# Substitutions in a nanobody against a Cryobacterium death-on-curing toxin

The target is a type II toxin-antitoxin system death-on-curing family toxin from Cryobacterium, or possibly one domain of it.

Target sequence: MTAFLLPEQVLAIHDLQSSQPLRSEGALKGAVTRPQSAWSDQLLYPTTVAQAAVLLTSICQAQAFLDGNKRTAWVACDVFLTLNGLHLTQVSDDDVVALMHGISRGTRDVASVTEWISTHTTTNRSEP

Starting nanobody, numbered sequentially along the chain: EVQLVESGGGLVQAGGSLRLSCVASGIKFGNQKIAWYRQPPGNERDWVATIYLFIPLPADSVKGRFTVSRDNAKNTLYLQMNSLEPEDTATYYCWDKKHKIWGQGTLVTVSS

Modelled complex:
């Protein structure tokens, strides 16, 4: 049973690191709920990793905030994975910068981000 | 200059409760993970619990007895310890992984 983030939780994440305002509540809601998108009562993104990739990509690209969209997307993705028993591992700051840059420029699609997350996560809960 | 200062340690009887505090200065708690570790006498430091935003992540050994939390307005991390046992006797430390900073520690002694 997947725990999904609410738009107000993502807003709280953003507000911890930026005083800049939310520009579009609709854009934020759309981005945060997109991992739950369904067609004929079936999820479009059936795995937790795919849902995380959609969350990361959608928040990054929606530009719902005046500033801090990339960092908010990253932290929201990390929180979503953690809530669902998955833990990012072996990820440097440079890896994150490169990933988020690719998402922002449109050079990484959801499938590529899904694969990246898949290879950088584990189910073992050691020291986080 | 980044500092973490623990407090709230002391002597407590088995079955008792204690609440530890870790106050940060030189940084504000943000999206980073801040953790509690403990070092029993004569042993290595063991991970106790981490707080990640609103998500408490306790180690299995303390799950159900210890609760980690944070208060961003006070820039403070808490460890609520219930149902204390003599094996919980240790010096308890805050750890900020991003800045690689330990606090000075606070001693908890649990007597039978």
């Amino acid at each position: 049973m997947t725990a999904f983030l609410l738009p107000e939780q993502v807003l709280a994440i953003h507000d911890l690191q930026s005083s800049q305002p939310l520009r579009s509540e609709g854009a934020l809601k759309g981005a945060v709920t997109r991992p739950q998108s369904a067609w004929s009562d079936q999820l479009l993104y059936p795995t937790t990793v795919a849902q995380a990739a959609v969350l990361l990509t959608s928040i990054c690209q929606a530009q719902a905030f005046l500033d801090g969209n990339k960092r908010t997307a990253w932290v929201a993705c990390d929180v979503f994975l953690t809530l669902n028993g998955l833990h990012l591992t072996q990820v440097s700051d440079d890896d994150v910068v490169a990933l988020m840059h690719g998402i922002s420029r449109g050079t990484r699609d959801v499938a590529s981000v899904t694969e990246w997350i898949s290879t950088h996560t584990t189910t073992n809960r050691s020291e986080p | 200059e980044v500092q973490l200062v623990e407090s709230g340690g002391g002597l407590v009887q088995a079955g008792g409760s204690l609440r530890l505090s870790c106050v940060a200065s030189g940084i504000k708690f943000g999206n980073q993970k801040i953790a509690w570790y403990r070092q029993p006498p004569g042993n290595e430091r063991d991970w106790v619990a981490t707080i990640y935003l609103f998500i408490p992540l306790p180690a299995d050994s303390v799950k159900g007895r210890f609760t980690v939390s944070r208060d961003n307005a006070k820039n403070t991390l808490y460890l609520q310890m219930n149902s204390l046992e003599p094996e919980d006797t240790a010096t308890y430390y805050c750890w900020d992984k991003k800045h690689k900073i330990w606090g000075q520690g606070t001693l908890v002694t649990v007597s039978s």

All structures and outcomes here are computed predictions of the interface, and none comes from an experiment.

## Trial 1: K33W, L53V and P58W

In the nanobody, Lys33 of CDR1 rests against the target's Pro128. In CDR2, Leu53 touches the target's Ile13, and the backbone of Pro58 hydrogen-bonds to its Arg125. K33W and P58W introduce large rings, while L53V shortens a hydrophobic side chain.

The predicted effect is negative, and the variant cannot be placed reliably on the target. Crowding by tryptophan or lost reach at position 53 could be responsible, but the substitutions cannot be judged separately.

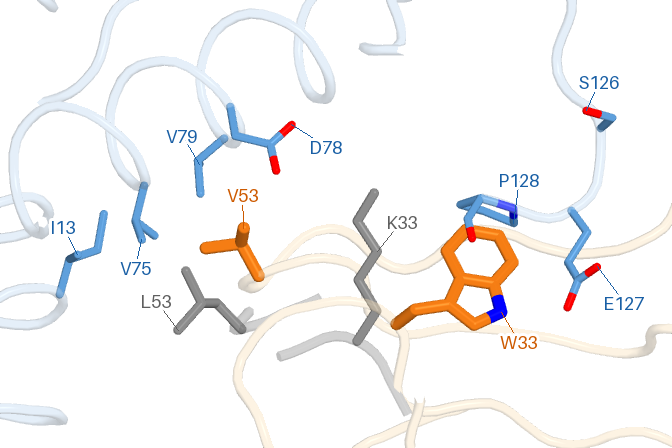
K33W and L53V laid onto the earlier design's pose near target Ile13, Asp78 and Pro128, with old side chains gray, new ones orange and target residues blue. These views use one predicted model apiece and draw its polar contacts as dashes; the discussion ignores those that don't recur across predictions.

## Trial 2: Y52N

Tyr52, in the nanobody's CDR2, hydrogen-bonds to the target's Asp78 and lies against Asp78, Val79 and Thr82, all helical residues. Y52N trades the ring for a short amide.

This has a strongly negative predicted effect, with no dependable binding arrangement. Asparagine can still form hydrogen bonds, but in this background it probably cannot make up for the ring's packing.

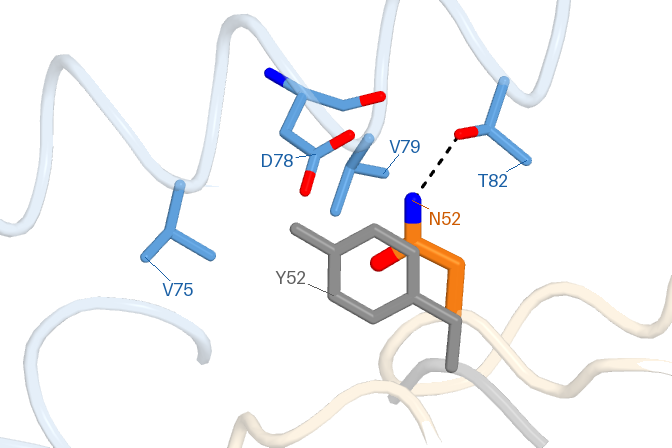
Y52N beside target Asp78, Val79 and Thr82.

## Trial 3: N31D

The nanobody's Asn31, in CDR1, sits against the target's Val75. N31D keeps its shape and adds a negative charge.

The effect is predicted to be negative, and the new contacts are uncertain. A carboxylate is costly to strip of water, which may make it a poor neighbor for valine.

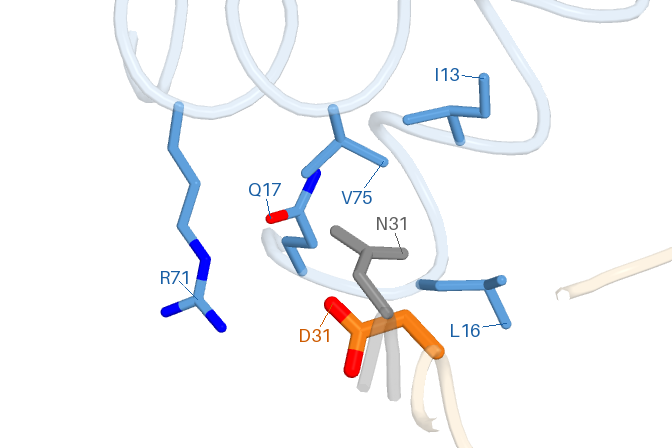
N31D near target Leu16, Gln17 and Val75.

## Trial 4: I55S

Ile55, in CDR2, nestles against the target's Val79, Thr82 and Leu83. I55S puts a small polar residue there.

The prediction shows a large negative effect and no settled placement. This patch of helix is mostly hydrophobic, and serine likely leaves too much of it uncovered.

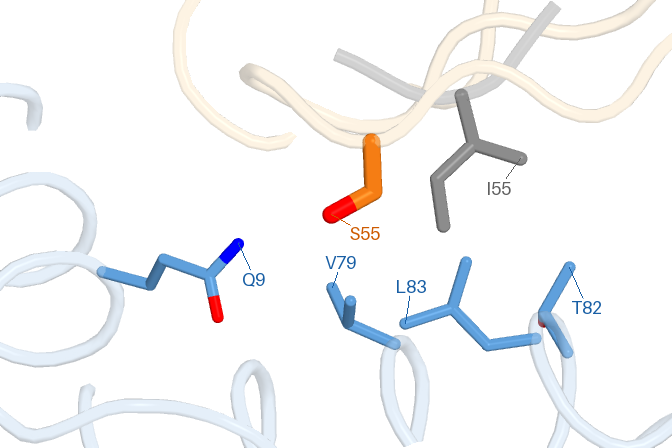
I55S facing target Val79, Thr82 and Leu83.

## Trial 5: Y52S

Y52S replaces the nanobody's Tyr52, which spans the target's Asp78, Val79 and Thr82, with a much shorter residue that keeps a hydroxyl.

The predicted effect is sharply negative, leaving the complex poorly defined. As with asparagine, a polar group alone seems insufficient to replace the ring in the starting design.

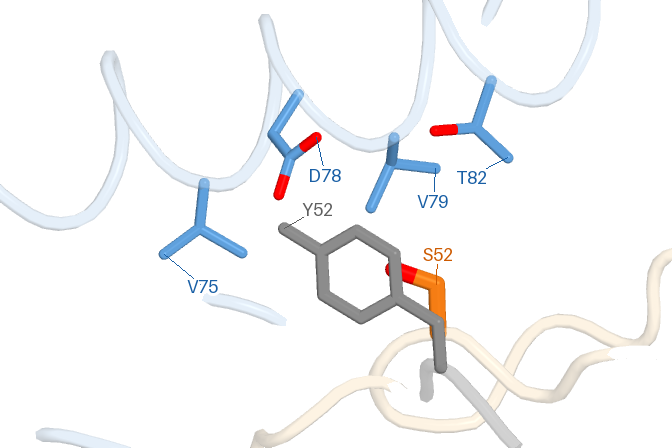
Y52S near target Asp78, Val79 and Thr82.

## Trial 6: N31M, P58W and K97I

These substitutions put hydrophobic residues in all three nanobody CDRs. Asn31 touches the target's Val75, Pro58 bonds through its backbone to the target's Arg125, and Lys97 in CDR3 only grazes the target's Pro128.

Together they have a negative predicted effect, and no trustworthy structure emerges to explain it. P58W also appears in trial 1, but never alone, so it cannot be singled out.

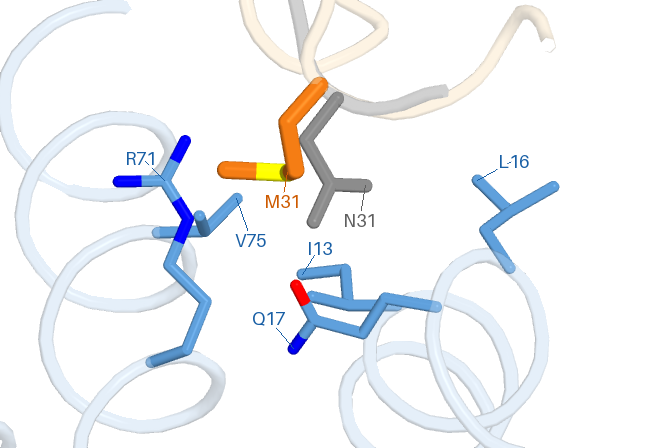
N31M laid onto the earlier design's pose near target Leu16, Gln17 and Val75.

## Trial 7: Y52Q, I55V and L57R

The nanobody's Tyr52, Ile55 and Leu57 all touch the target's Thr82, and Tyr52 also bonds to its Asp78. They become an amide, a smaller hydrophobic residue and a long cation, respectively.

The combination is strongly negative in its predicted effect, and its position on the target is unresolved. Losing the tyrosine is a plausible cause given trials 2 and 5, though the other substitutions may contribute.

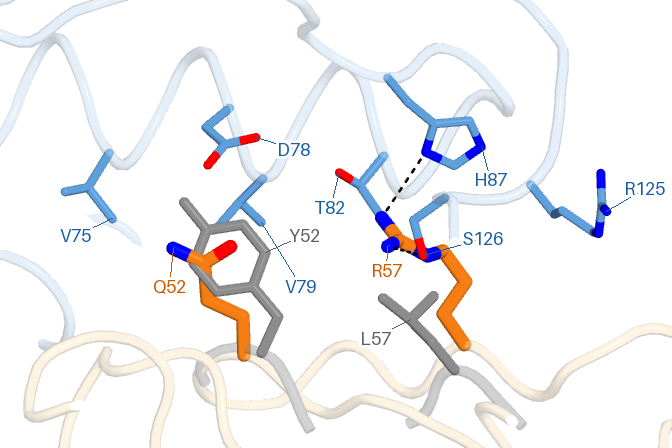
L57R and Y52Q around target Asp78, Thr82, His87 and Arg125.

## Trial 8: I55V

I55V on its own trims a carbon from the nanobody's Ile55, which contacts the target's Val79, Thr82 and Leu83.

The predicted effect is positive, and this variant replaces the starting design as the current lead. Val55 touches the target's Leu83, and neighboring Phe54 gains contact with the target's Leu5. Meanwhile the nanobody's Lys33 and Tyr37 release the target's Pro128 and Glu127, respectively.

These contacts do not clearly explain the gain. Valine, unlike serine, stays hydrophobic, and its smaller size may let CDR2 settle more comfortably. Its presence in trial 7 shows how a combination can hide a useful substitution.

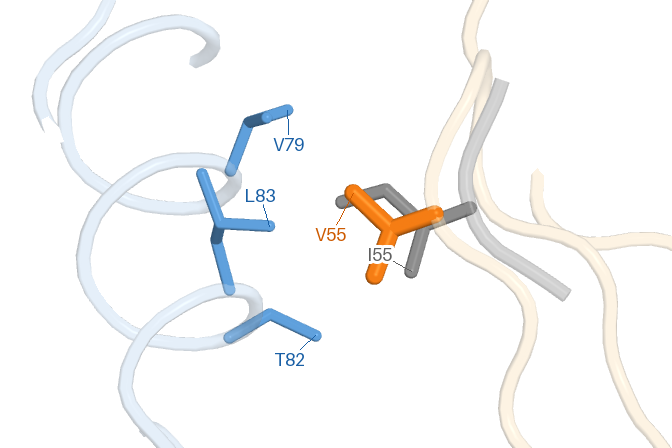
I55V beside target Val79, Thr82 and Leu83.

## Trial 9: Y52N, L53I and L57S

In the current lead, Tyr52 bonds to the target's Asp78, Leu53 touches its Ile13, and Leu57 touches its Thr82. Y52N and L57S bring in smaller polar residues, while L53I moves a branch point.

The net predicted effect is negative. Asn52 hydrogen-bonds to the target's Asp78 and Thr82, and Ile53 moves to its Leu16, Val75 and Val79. Ser57 only brushes the target's Thr82, His87 and Arg125. The nanobody's Lys33 gains a salt bridge to Asp78, and its Phe54 and Val55 add packing.

The new contacts look reasonable and do not account for the result, although Ser57 may offer too little in place of leucine in this arrangement.

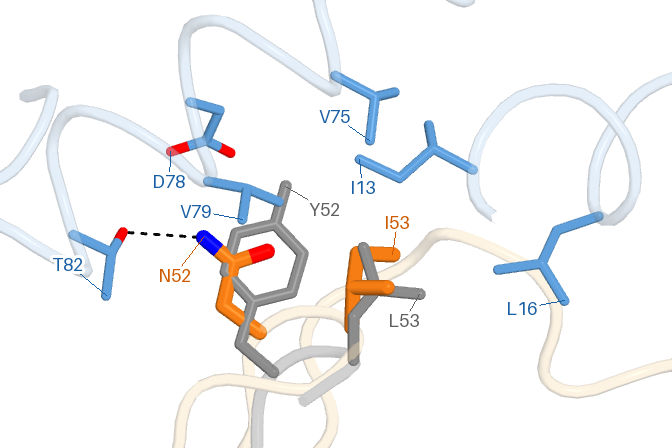
Y52N and L53I among target Ile13, Leu16, Val75, Asp78, Val79 and Thr82.

## Trial 10: Y52N, L57S and K97D

Y52N and L57S again replace nanobody residues lying against the target's Thr82. Leu53 stays, and K97D reverses the charge of Lys97, which has no steady partner in the current lead.

The predicted effect is large and positive. This becomes the current lead, carrying all three substitutions along with I55V.

The nanobody shifts on the target. Asn52 hydrogen-bonds to the backbone and side chain of the target's Asp78 and to Thr82, while packing against Val79 and Thr82. Ser57 hydrogen-bonds to the target's His87, and Asp97 forms a salt bridge with its Arg125.

Elsewhere in the nanobody, Lys33 pairs with Asp78, Tyr37 bonds to the Arg125 backbone, and Trp47 meets His87. Asn31 gives up its contacts with the target's Gln17 and Val75.

Asp97 may anchor an arrangement in which the short polar residues reach their partners. However, this variant differs from trial 9 at both positions 53 and 97, so K97D cannot take sole credit.

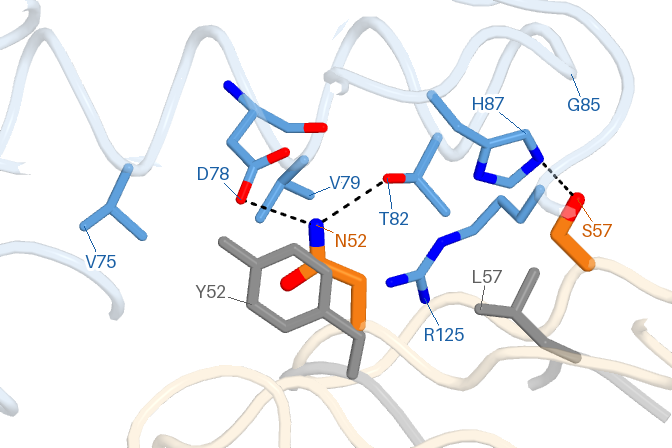
Y52N and L57S near target Asp78, Thr82, His87 and Arg125.

## Trial 11: N52Y

N52Y restores the original tyrosine in place of the current lead's Asn52, which hydrogen-bonds to the target's Asp78 and Thr82.

The reversal has a large negative predicted effect, and the docking becomes uncertain. The shifted arrangement probably lacks room for the ring and relies on the amide's bonds. Set beside trial 2, this shows that the preferred residue at position 52 depends on the rest of the binder.

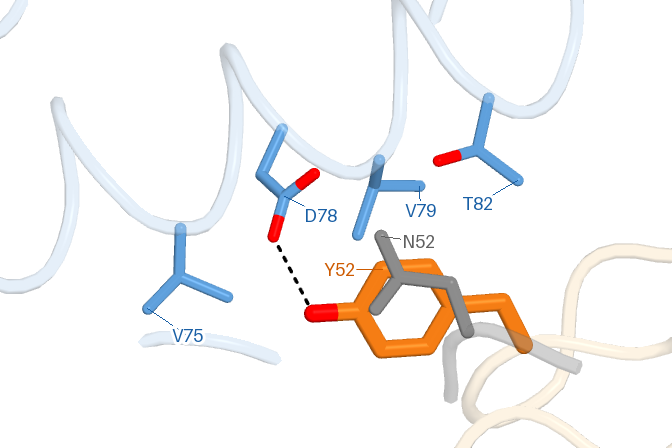
N52Y beside target Asp78, Val79 and Thr82.

## Trial 12: K28S, Q32K and N52Y

K28S removes a positive charge from CDR1 and Q32K adds one, at nanobody positions with no steady target contact. N52Y again replaces the amide bonded to the target's Asp78 and Thr82.

Here too the predicted effect is heavily negative, without a credible placement. N52Y alone could account for that, so little is learned about the CDR1 substitutions.

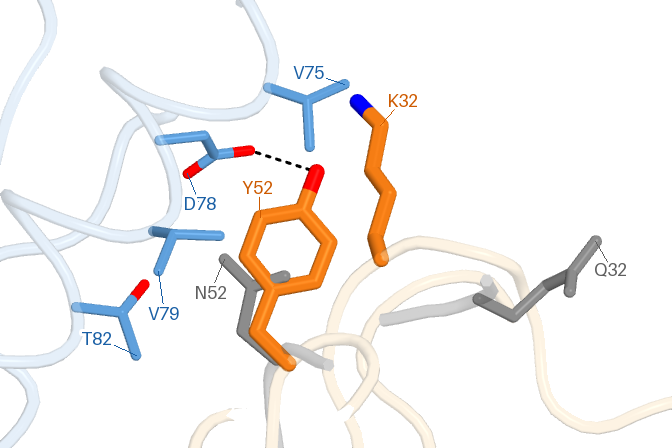
N52Y and Q32K, shown with target Val75, Asp78, Val79 and Thr82.

## Trial 13: S57R

The nanobody's Ser57 hydrogen-bonds to His87 in a target loop. S57R makes this side chain long and positively charged.

A strongly negative effect is predicted, and the interface is no longer well defined. Arginine is probably too long to reproduce serine's close-range bond, and may crowd the loop.

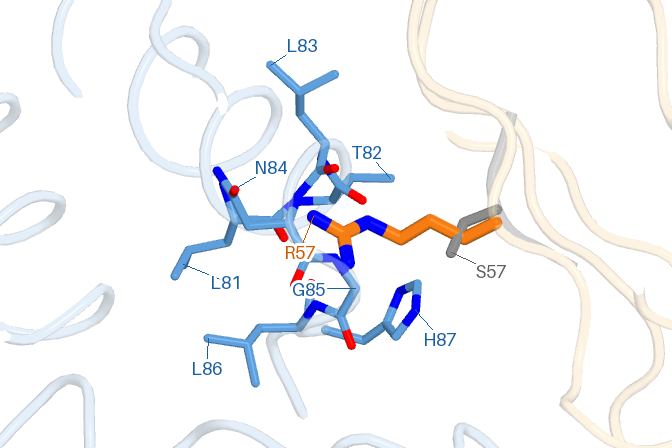
S57R laid onto the earlier design's pose near target Thr82, Gly85 and His87.

## Trial 14: N52K

N52K puts a cation in place of the nanobody's Asn52, the hydrogen-bonding partner of the target's Asp78 and Thr82.

The predicted effect is very negative, with no reliable picture of the complex. Although lysine complements aspartate in charge, it is longer than asparagine and cannot accept hydrogen bonds. The nanobody's Lys33 also already pairs with Asp78, so another cation may be unwelcome.

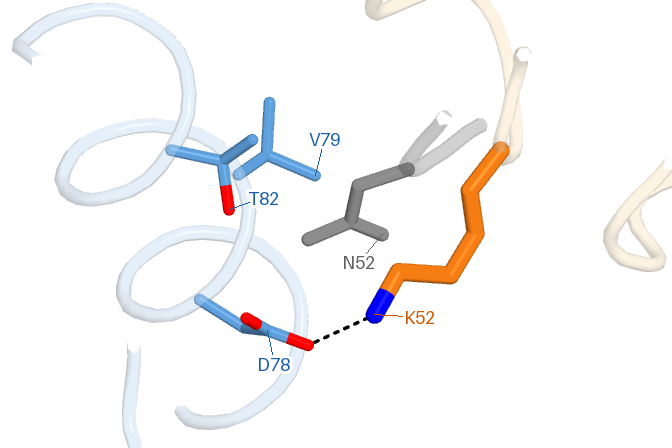
N52K facing target Asp78, Val79 and Thr82.

## Trial 15: T50D

In the current lead, Thr50 of CDR2 hydrogen-bonds to the target's Arg125. T50D offers that arginine a carboxylate.

The substitution has a large negative predicted effect, and the nanobody finds no convincing position. Its Asp97 already pairs with Arg125, so a second acid may bring repulsion or a poorly hydrated charge.

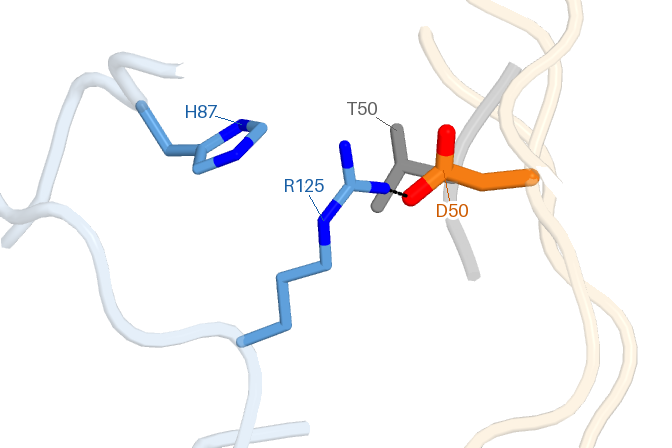
T50D near target His87 and Arg125.

## Trial 16: T50N, V55L and D97E

All three substitutions keep the general chemistry but enlarge the side chain. The nanobody's Thr50 and Asp97 hold the target's Arg125, while its Val55 now covers the target's Val79, Thr82 and Leu83.

Their joint predicted effect is strongly negative, and the contacts cannot be assigned with confidence. The interface may have little room for extra length, though no single substitution can be blamed.

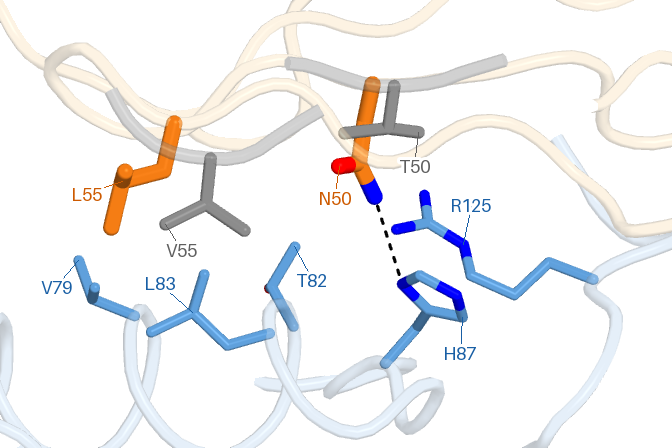
V55L and T50N with target Val79, Thr82, Leu83, His87 and Arg125.

## Trial 17: A35Q

Ala35, in the nanobody's CDR1, makes only glancing contact with the target's Arg125. A35Q extends it into a polar amide.

The effect, as predicted, is large and negative. Gln35 merely skims the target's His87, Arg125 and Pro128. The nanobody also loses the hydrogen bonds from Tyr37 and Thr50 to Arg125 and from Ser57 to His87. Alanine's small size likely leaves the space those interactions need.

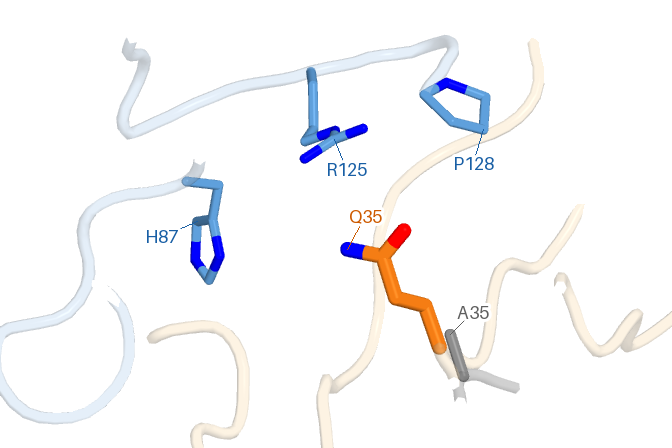
A35Q among target His87, Arg125 and Pro128.

## Trial 18: K33R, T50S and D97N

The nanobody's Lys33 forms a salt bridge with the target's Asp78, while its Thr50 and Asp97 engage the target's Arg125. K33R keeps the charge, T50S keeps the hydroxyl, and D97N keeps the shape but removes the charge.

The predicted effect is severely negative, and no arrangement can be trusted. Asparagine cannot form the salt bridge to Arg125, which is a likely factor, but D97N is not tested alone.

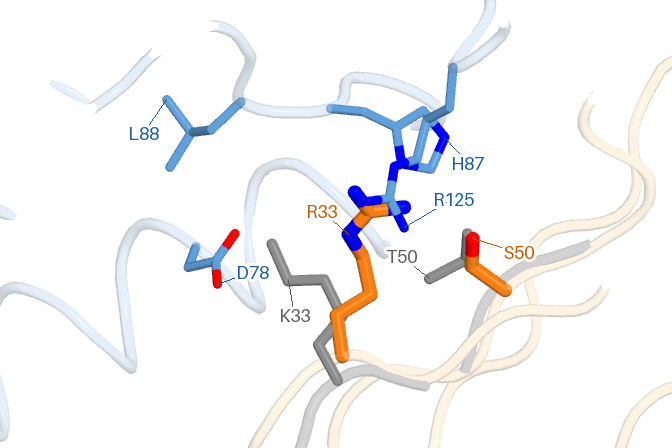
K33R and T50S laid onto the earlier design's pose near target Asp78, His87 and Arg125.

## What this target wants from a binder

The best design is that of trial 10, carrying Y52N, I55V, L57S and K97D. Its interface is confidently modelled, and it is predicted to be far better than the start.

Its sequence is: EVQLVESGGGLVQAGGSLRLSCVASGIKFGNQKIAWYRQPPGNERDWVATINLFVPSPADSVKGRFTVSRDNAKNTLYLQMNSLEPEDTATYYCWDDKHKIWGQGTLVTVSS

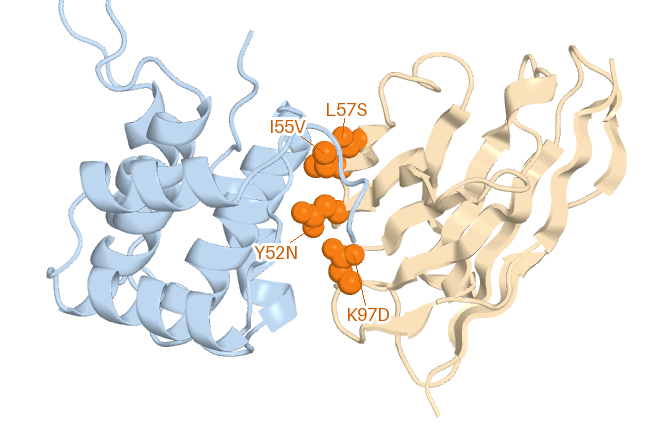
The final complex, with the target pale blue, the nanobody pale orange and side chains that differ from the start as orange spheres.

On the target's helices, the predictions favor hydrophobic cover beside precise polar contacts. The binder's Leu53, Phe54 and Val55 cover the target's Gln9, Ile13, Val79, Thr82 and Leu83, with a compact hydrophobic residue preferred at position 55. The target's Asp78 takes a salt bridge from Lys33 and, with Thr82, hydrogen bonds from the short amide of Asn52. That asparagine is favored only with its accompanying substitutions.

On the target's loops, the predictions favor short polar side chains: Ser57 for the target's His87, and Thr50 and Asp97 for its Arg125. The binder's Tyr37 bonds to the Arg125 backbone, and its Trp47, Trp95 and Trp102 pack around the target's His87, Asn124, Arg125 and Pro128. Ala35 appears to help by staying small.

In this arrangement, the predictions argue against longer or bulkier residues at binder positions 35, 52 and 57, and against adding charge where the target's Asp78 or Arg125 already has a partner. In the starting design they also disfavor serine at 55 and an acid at 31.